The target is a four helix bundle protein from Prevotellaceae.

Target sequence: MEHEKYKKELRQRKPGQKTSSILHLPSSIPLHLQSVSNLCNQLLRAGTSIGANNAEACNGISKADFKSKSFIALKEARESLYWIELLHRNSFIDDRQYESIYGDCEELVKVLHHRCKKINDTE

Starting minibinder sequence: MSLEEEFDELIEKFYSGNKTIEVFDQMSDVIAPMYEEMDPDEETEEFRSAFEMFNDVTKEPVSQ

Co-folded model of the target and the binder:
């Protein structure tokens, strides 16, 4: 019901006369609106790399490989915090989404940091 | 050319009149390896400065 009402309101918009006034607005579109895809792709790249490197560490053939892949996973987790911060500072995600995603990523950083620190301490 | 110098050139290009998504994407592609060169336990002033400038770029209008 409300879904159909919403659709009717969109269809009842009159683009003709008033859109002429809108068409005289600046032709540029804020980079803010176009940048969301890039920032999401950067977070996706970094975030998927965490999982891939951690999985490779757990399948590791040697202690050196375990250490190397764990360090890469840690770096990618920390990089993801920067992309999440940018998404939030640019209002692509709200405070609730930010607290959830950043909190999950920060917990992952703590776990990986502890692992890497433990590896270094046993050398 | 260092990544910092490359980023600085892209910033100059952007503000001199090339406020395009292509230049934005190039800056984004420099930020990631700048981070990778940094000690993850110690954020450099150079990286923080670039990150803040990149955030400011994200808020700028794009000309077509």
């Amino acid at each position: 019901m409300e879904h159909e009402k919403y659709k009717k309101e969109l269809r009842q918009r009159k683009p003709g006369q008033k859109t002429s006034s809108i068409l005289h607005l600046p032709s540029s579109i804020p980079l803010h609106l176009q940048s969301v895809s890039n920032l999401c792709n950067q977070l996706l790249r970094a975030g998927t790399s965490i999982g891939a490197n951690n999985a490779e560490a757990c399948n590791g053939i040697s202690k050196a490989d375990f250490k190397s892949k764990s360090f890469i996973a840690l770096k990618e987790a920390r990089e993801s915090l920067y992309w999440i911060e940018l998404l939030h500072r640019n209002s692509f995600i709200d405070d609730r989404q930010y607290e959830s995603i950043y909190g999950d990523c920060e917990e992952l950083v703590k776990v990986l940091h502890h692992r890497c620190k433990k590896i270094n301490d046993t050398e | 050319m260092s990544l910092e110098e490359e980023f600085d050139e892209l910033i100059e290009k952007f503000y001199s009149g090339n406020k395009t998504i292509e230049v934005f994407d190039q800056m984004s592609d420099v930020i990631a390896p700048m981070y990778e060169e940094m000690d993850p336990d110690e954020e450099t002033e150079e990286f923080r400065s670039a990150f803040e400038m990149f955030n400011d770029v994200t808020k700028e209008p794009v000309s077509q």

Every statement about binding comes from a predicted interface, so structures and outcomes alike are computed, not measured.

## Mutant 1: F47→L

With F47→L applied, predicted binding to the target is greatly reduced. F47, in the binder's third helix, rests against target Y82, and the leucine mutant has no reliable modelled placement on the target. Leucine keeps the hydrophobic character but is smaller and lacks a flat ring, so it probably fits the tyrosine less well. The starting design remains the parent sequence, the best so far and the basis for the next mutant.

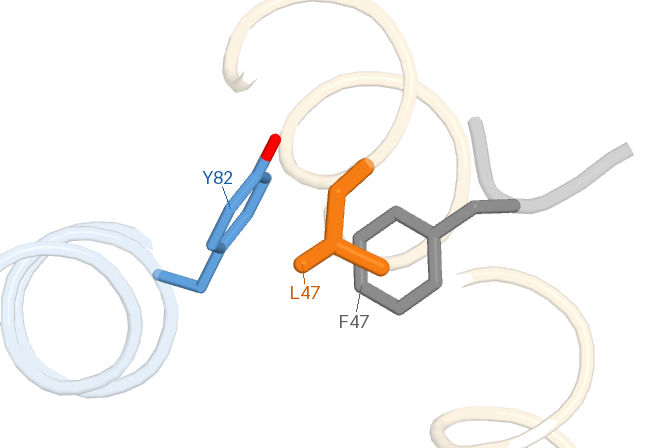
F47→L overlaid on the parent's pose, with the old side chain in gray, the new one in orange and target Y82 in blue. In every panel, a dashed line is a polar contact in that particular model; the text counts only contacts that most of the models share.

## Mutant 2: F14→L

F14→L appears highly detrimental to predicted binding. F14 lies in the binder's first helix and has no consistent contact with the target, yet the mutant cannot be placed with confidence. Contacts do not explain this, though the ring may support the binder's own fold. F14 stays.

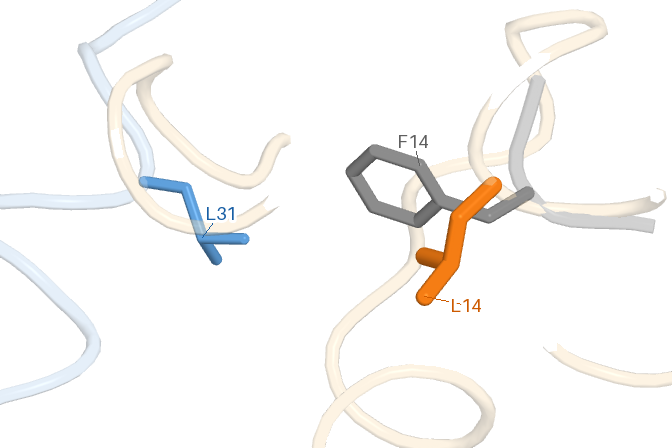
F14→L overlaid on the parent's pose, with target L31.

## Mutant 3: T58→W

In the T58→W mutant, the binder's modelled hold on the target is much weaker. The threonine, in helix 3, sits against target N90, while tryptophan reaches target S35, V36, L39 and F92 as well. Binder R48 gains a salt bridge to target E85, but binder E52 also comes near that acid, and binder F24 and F54 lose target N38 and L39, respectively. The bulky indole seems to make its contacts at its neighbours' expense, and it is not kept.

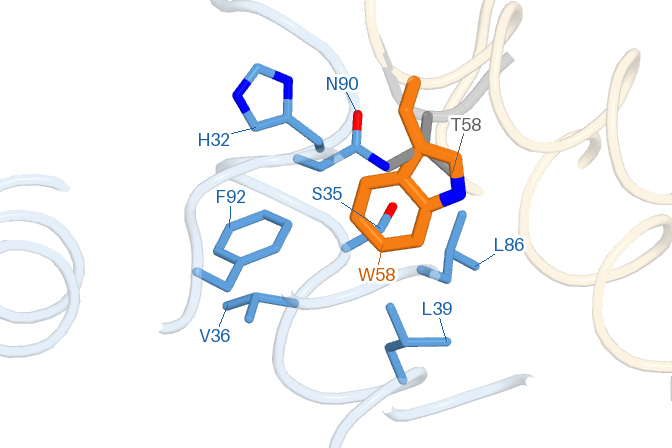
T58→W among target residues including S35, V36, L39, N90 and F92.

## Mutant 4: E43→Y

With E43→Y applied, binding is expected to fall sharply. E43, in the loop before the binder's third helix, lies against target Y82 and hydrogen-bonds to it. With tyrosine there, no dependable bound arrangement emerges. A carboxylate is a good acceptor for a tyrosine hydroxyl, and a large ring probably cannot reproduce that geometry. The parent sequence keeps E43.

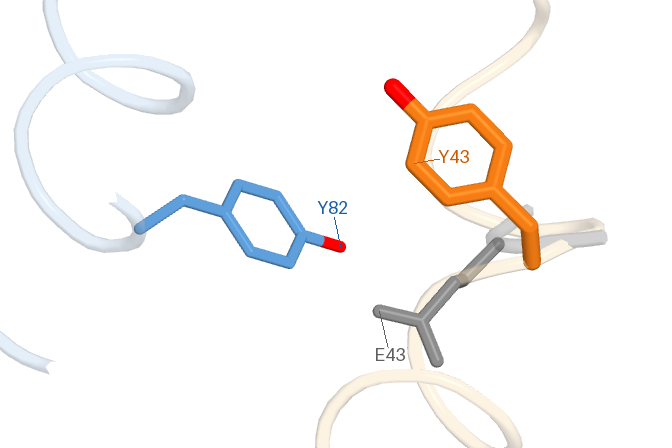
E43→Y overlaid on the parent's pose, beside target Y82.

## Mutant 5: E60→R

E60→R appears detrimental to computed binding. Neither side chain at this helix 3 position engages the target consistently, so the contacts offer no explanation. Reversing the charge might disturb the electrostatics of the binder's own helix. The mutation is dropped.

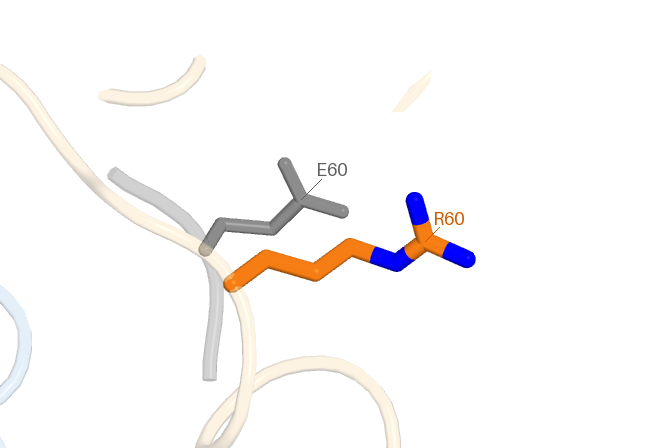
E60→R, with no target residue near enough to be drawn.

## Mutant 6: D41→Q

In the D41→Q mutant, the binder's predicted hold is weaker. Binder loop residue D41 forms a salt bridge with target R78, whereas glutamine only grazes target R78 and H113. The longer, neutral amide cannot pair charges with the arginine, which plausibly contributes to the loss. D41 is retained.

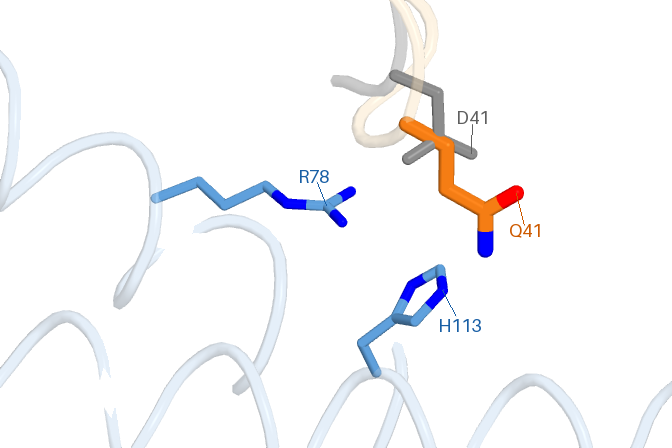
D41→Q with target R78 and H113.

## Mutant 7: Y35→V

With Y35→V applied, modelled binding is severely reduced. From the binder's second helix, Y35 lies against target R78, E79 and Y82 and hydrogen-bonds to the backbone of target K75. The valine mutant finds no convincing position on the target. A short, branched side chain presumably cannot span this surface, and it has no hydroxyl to offer the backbone. Y35 stays.

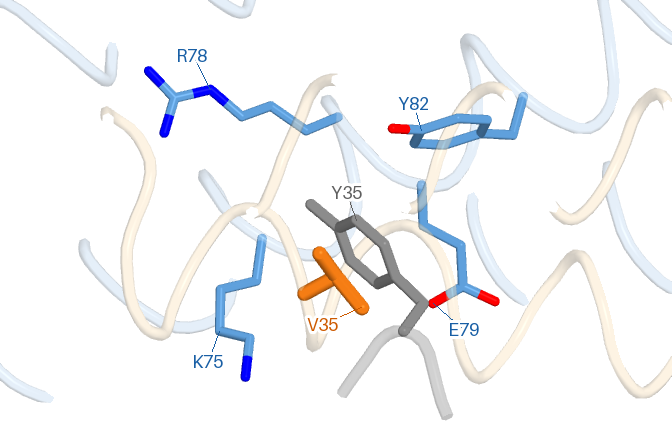
Y35→V overlaid on the parent's pose, with target K75, R78, E79 and Y82.

## Mutant 8: P61→I

P61→I appears beneficial to predicted binding. The proline, near the end of helix 3, has no lasting target contact, and isoleucine only brushes target S35. More happens elsewhere: binder I21 meets target S35, binder F24 meets target L39, and binder D41 gains a hydrogen bond to target H113. Proline lacks the backbone NH that a helix uses, so replacing it may steady the helix end and let the binder seat better. This mutant becomes the parent sequence.

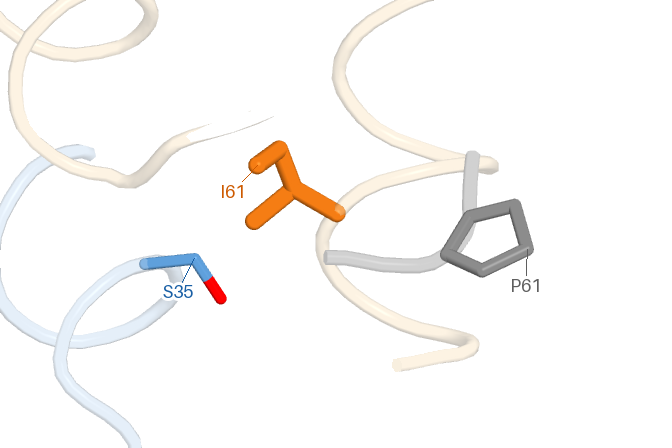
P61→I near target S35, with the previous binder overlaid on the new pose.

## Mutant 9: D25→Q

In the D25→Q mutant, the computed hold on the target is stronger. In helix 2, the aspartate's hydrogen bond to target N38 gives way to glutamine lying against the same residue. Binder S28 now touches target W83, binder I61 reaches target L31, and the backbone of binder K59 hydrogen-bonds to target N90. Binder I21 and P40 lose target S35 and F71, respectively. The longer, neutral side chain may allow a better overall fit that outweighs the lost bond. D25→Q joins P61→I in the parent sequence.

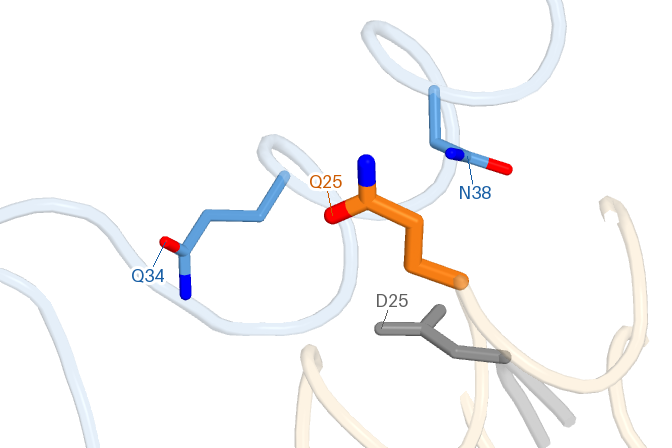
D25→Q with target Q34 and N38.

## Mutant 10: F54→D

With F54→D applied, binding is predicted to drop steeply. F54, in the binder's third helix, covers target L39 and L86, and the aspartate mutant yields no trustworthy complex. The likely cause is that a large nonpolar contact is replaced by a charge, which is costly to bury against leucines. F54 is kept.

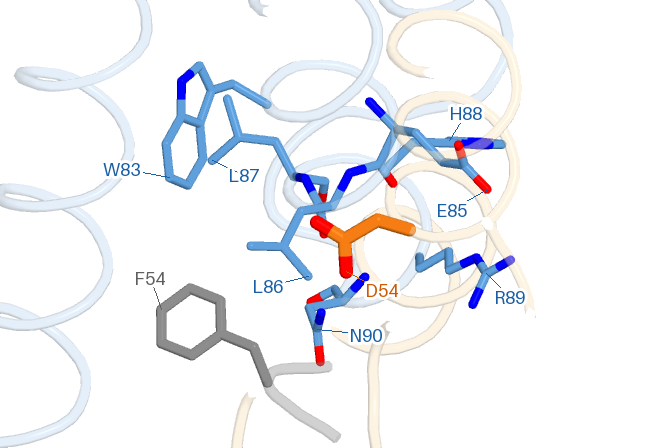
F54→D overlaid on the parent's pose, with target residues including W83, L86 and N90.

## Mutant 11: R48→Y

R48→Y appears detrimental to modelled binding. Binder R48, in helix 3, sits near the like charge of target R89, so removing it might seem helpful. Tyrosine, however, finds no stable partner on the target, and the binder shifts position. The contacts leave the cause unclear, but nearby like charges are evidently no guarantee that a replacement will help. R48 stays.

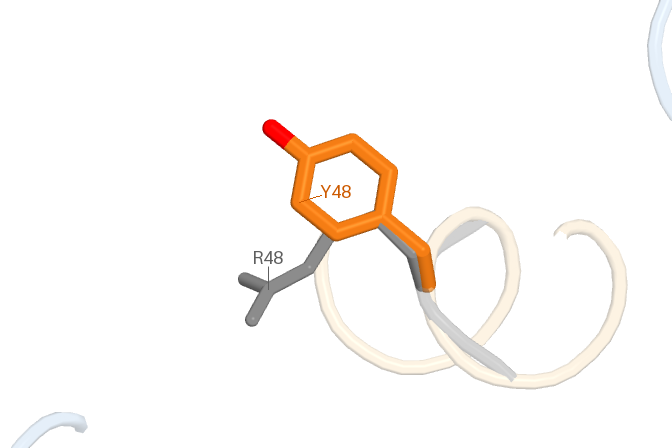
R48→Y with the previous binder overlaid on the new pose and no target residue near enough to be drawn.

## Mutant 12: T20→F

In the T20→F mutant, the binder's expected hold is far weaker. T20, in the loop leading into the binder's second helix, makes only glancing contact with target L31, and the mutant's placement is uncertain. So light a contact hardly explains the loss. The ring may be too large here, or threonine may help cap the helix. The mutation is discarded.

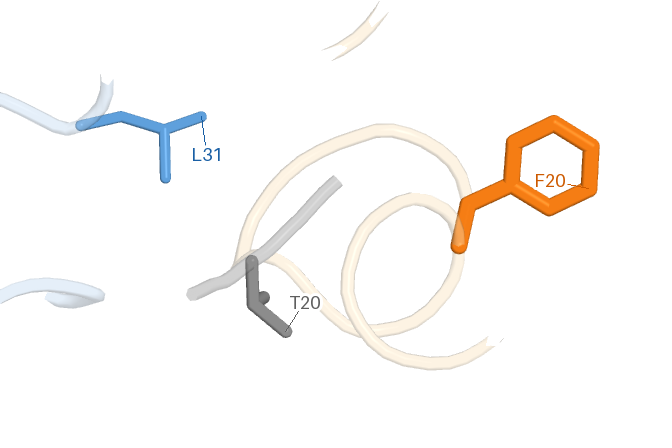
T20→F overlaid on the parent's pose, with target L31.

## Mutant 13: P33→E

With P33→E applied, predicted binding is enhanced. Neither residue at this helix 2 position keeps up a contact with the target. Nearby, though, binder Y35 gains hydrogen bonds to the backbone of target K75 and E79, the former also seen in the starting design, and binder P40 returns to target F71. Removing a proline from within the helix may relieve strain and position the tyrosine better. P33→E is carried into the parent sequence.

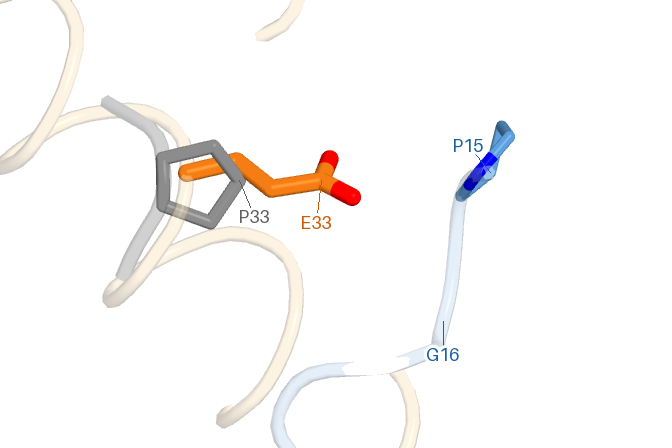
P33→E near target P15 and G16, with the previous binder overlaid on the new pose.

## Mutant 14: I21→Y

I21→Y appears inconsequential for computed binding. Early in helix 2, the isoleucine leans on target Q34. Tyrosine keeps that contact and extends to target N38, but binder Q25 loses its own contact with N38. The exchange seems to cancel out, and the parent sequence is unchanged.

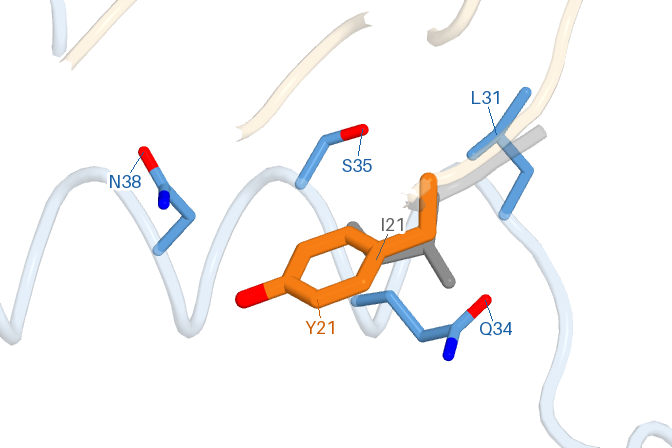
I21→Y with target L31, Q34, S35 and N38.

## Mutant 15: P40→W

In the P40→W mutant, the modelled hold is essentially unchanged. The binder's loop proline nestles against target H3, F71 and K75. Tryptophan trades H3 for target L74 and H113 and preserves the backbone hydrogen bond to target R78.

Binder E52 moves away from the like charge of target E85, but binder D41 loses its salt bridge to target R78, and binder K59 its hydrogen bond to the backbone of target R89. Gains and losses probably balance, which suggests that other contacts can make up for that salt bridge. P40 stays.

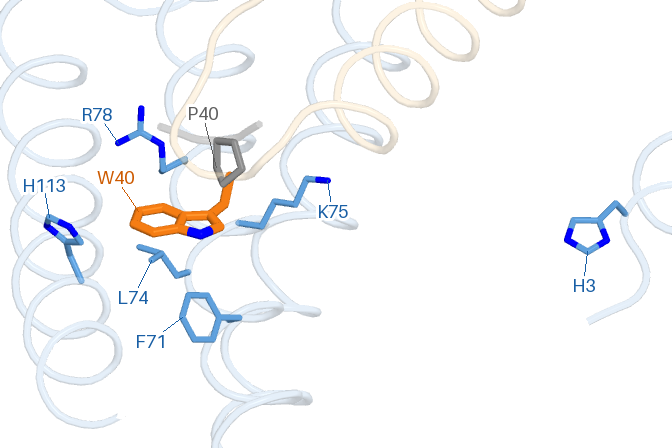
P40→W with target H3, F71, L74, K75, R78 and H113.

## Mutant 16: E33→D

With E33→D applied, binding is predicted to be maintained. Aspartate forms a salt bridge from helix 2 to target K18, where glutamate has no regular partner, but an exposed ion pair often adds little because water competes for it. The similar showing of both acids fits the idea that the earlier gain here comes from removing proline, although their shared charge could also matter. E33 is retained.

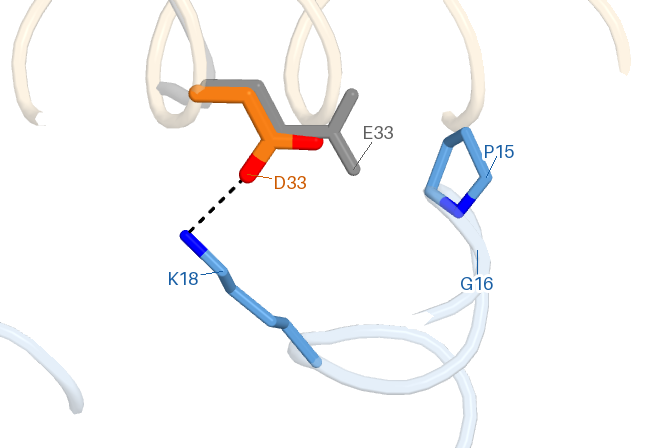
E33→D with target P15, G16 and K18.

## Mutant 17: I21→H

I21→H appears to make little difference to predicted binding. Histidine takes over the isoleucine's contact with target Q34, while binder Q25 again loses target N38. Isoleucine, tyrosine and histidine all fare alike, so this helix 2 position seems to accept varied side chains that reach Q34. The parent sequence keeps I21.

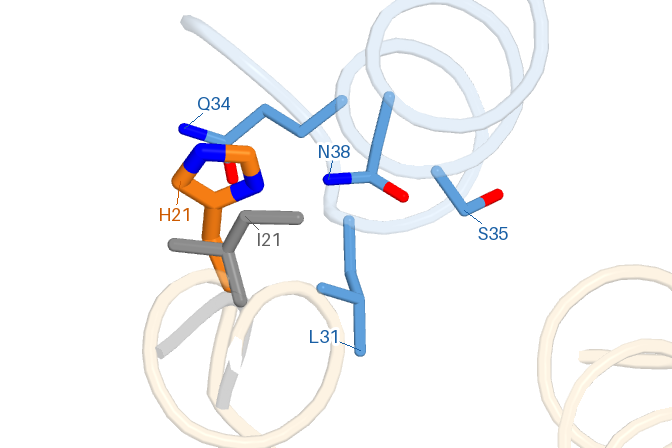
I21→H with target L31, Q34, S35 and N38.

## Mutant 18: F47→V

In the F47→V mutant, the binder's computed hold is weaker. Valine fails to keep the phenylalanine's contact with target Y82, and binder Y35 loses its packing against target K75 and R78 along with its hydrogen bond to the K75 backbone. New contacts from binder P40, D41 and F54 to target L74, H113 and W83, respectively, do not compensate. As with leucine, a smaller aliphatic group seems unable to replace the ring at this helix 3 position. F47 stays.

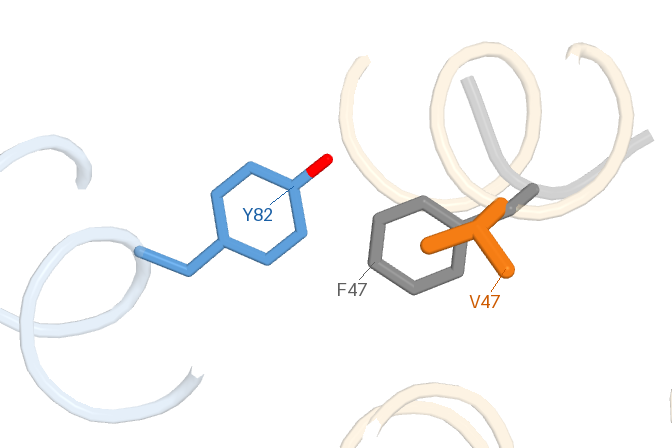
F47→V beside target Y82.

## Mutant 19: K59→N

With K59→N applied, expected binding stays about the same. The lysine, in helix 3, hydrogen-bonds to the backbone of target R89 and uses its own backbone to bond to target N90. Asparagine keeps only the latter, which suggests that the flexible lysine side chain contributes little. The mutation is not adopted.

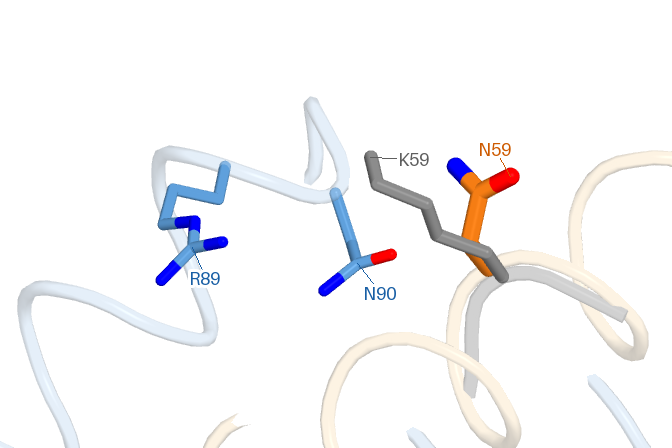
K59→N with target R89 and N90.

## The best design and what the predictions favor

The best design carries D25→Q, P33→E and P61→I. It is predicted to bind far better than the starting design, and its interface is modelled with confidence.

Final sequence: MSLEEEFDELIEKFYSGNKTIEVFQQMSDVIAEMYEEMDPDEETEEFRSAFEMFNDVTKEIVSQ

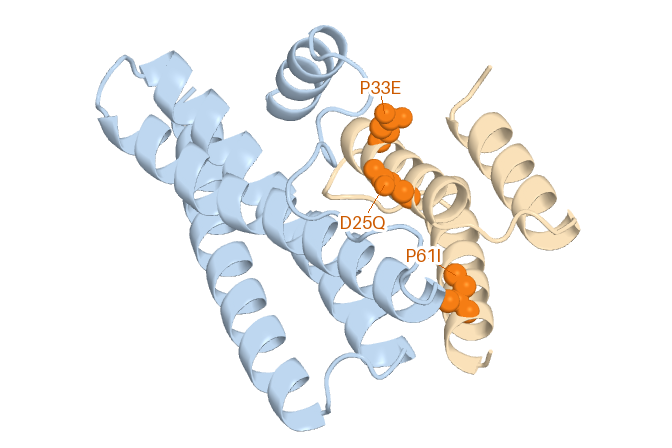
The whole final complex, with the target in pale blue, the binder in pale orange and the side chains that differ from the start as orange spheres.

The predictions favor a binder that presents aromatic side chains from its second and third helices. Binder Y35, F47 and F51 gather around target Y82, while binder F24 and F54 cover target L39, with F54 also reaching target L86. Mutations support the rings at 35, 47 and 54, whereas the case for F24 and F51 rests on contacts alone. In the connecting loop, acids are preferred: binder D41 for target R78 and binder E43 for target Y82.

Around this core, the models favor glutamine over aspartate at binder position 25, a compact threonine over tryptophan at 58, and replacement of the helical prolines, with either acid at 33 and isoleucine at 61. Positions 21, 40 and 59 tolerate the alternatives tried without benefiting.

The changes to avoid in the binder, on these predictions, are shrinking the core aromatics, putting an acid at 54 and adding large rings at 20, 43 or 58. Binder F14, R48 and E60 are also best kept, since the replacements tried lower predicted binding even though these residues show no favorable target contact in the final model.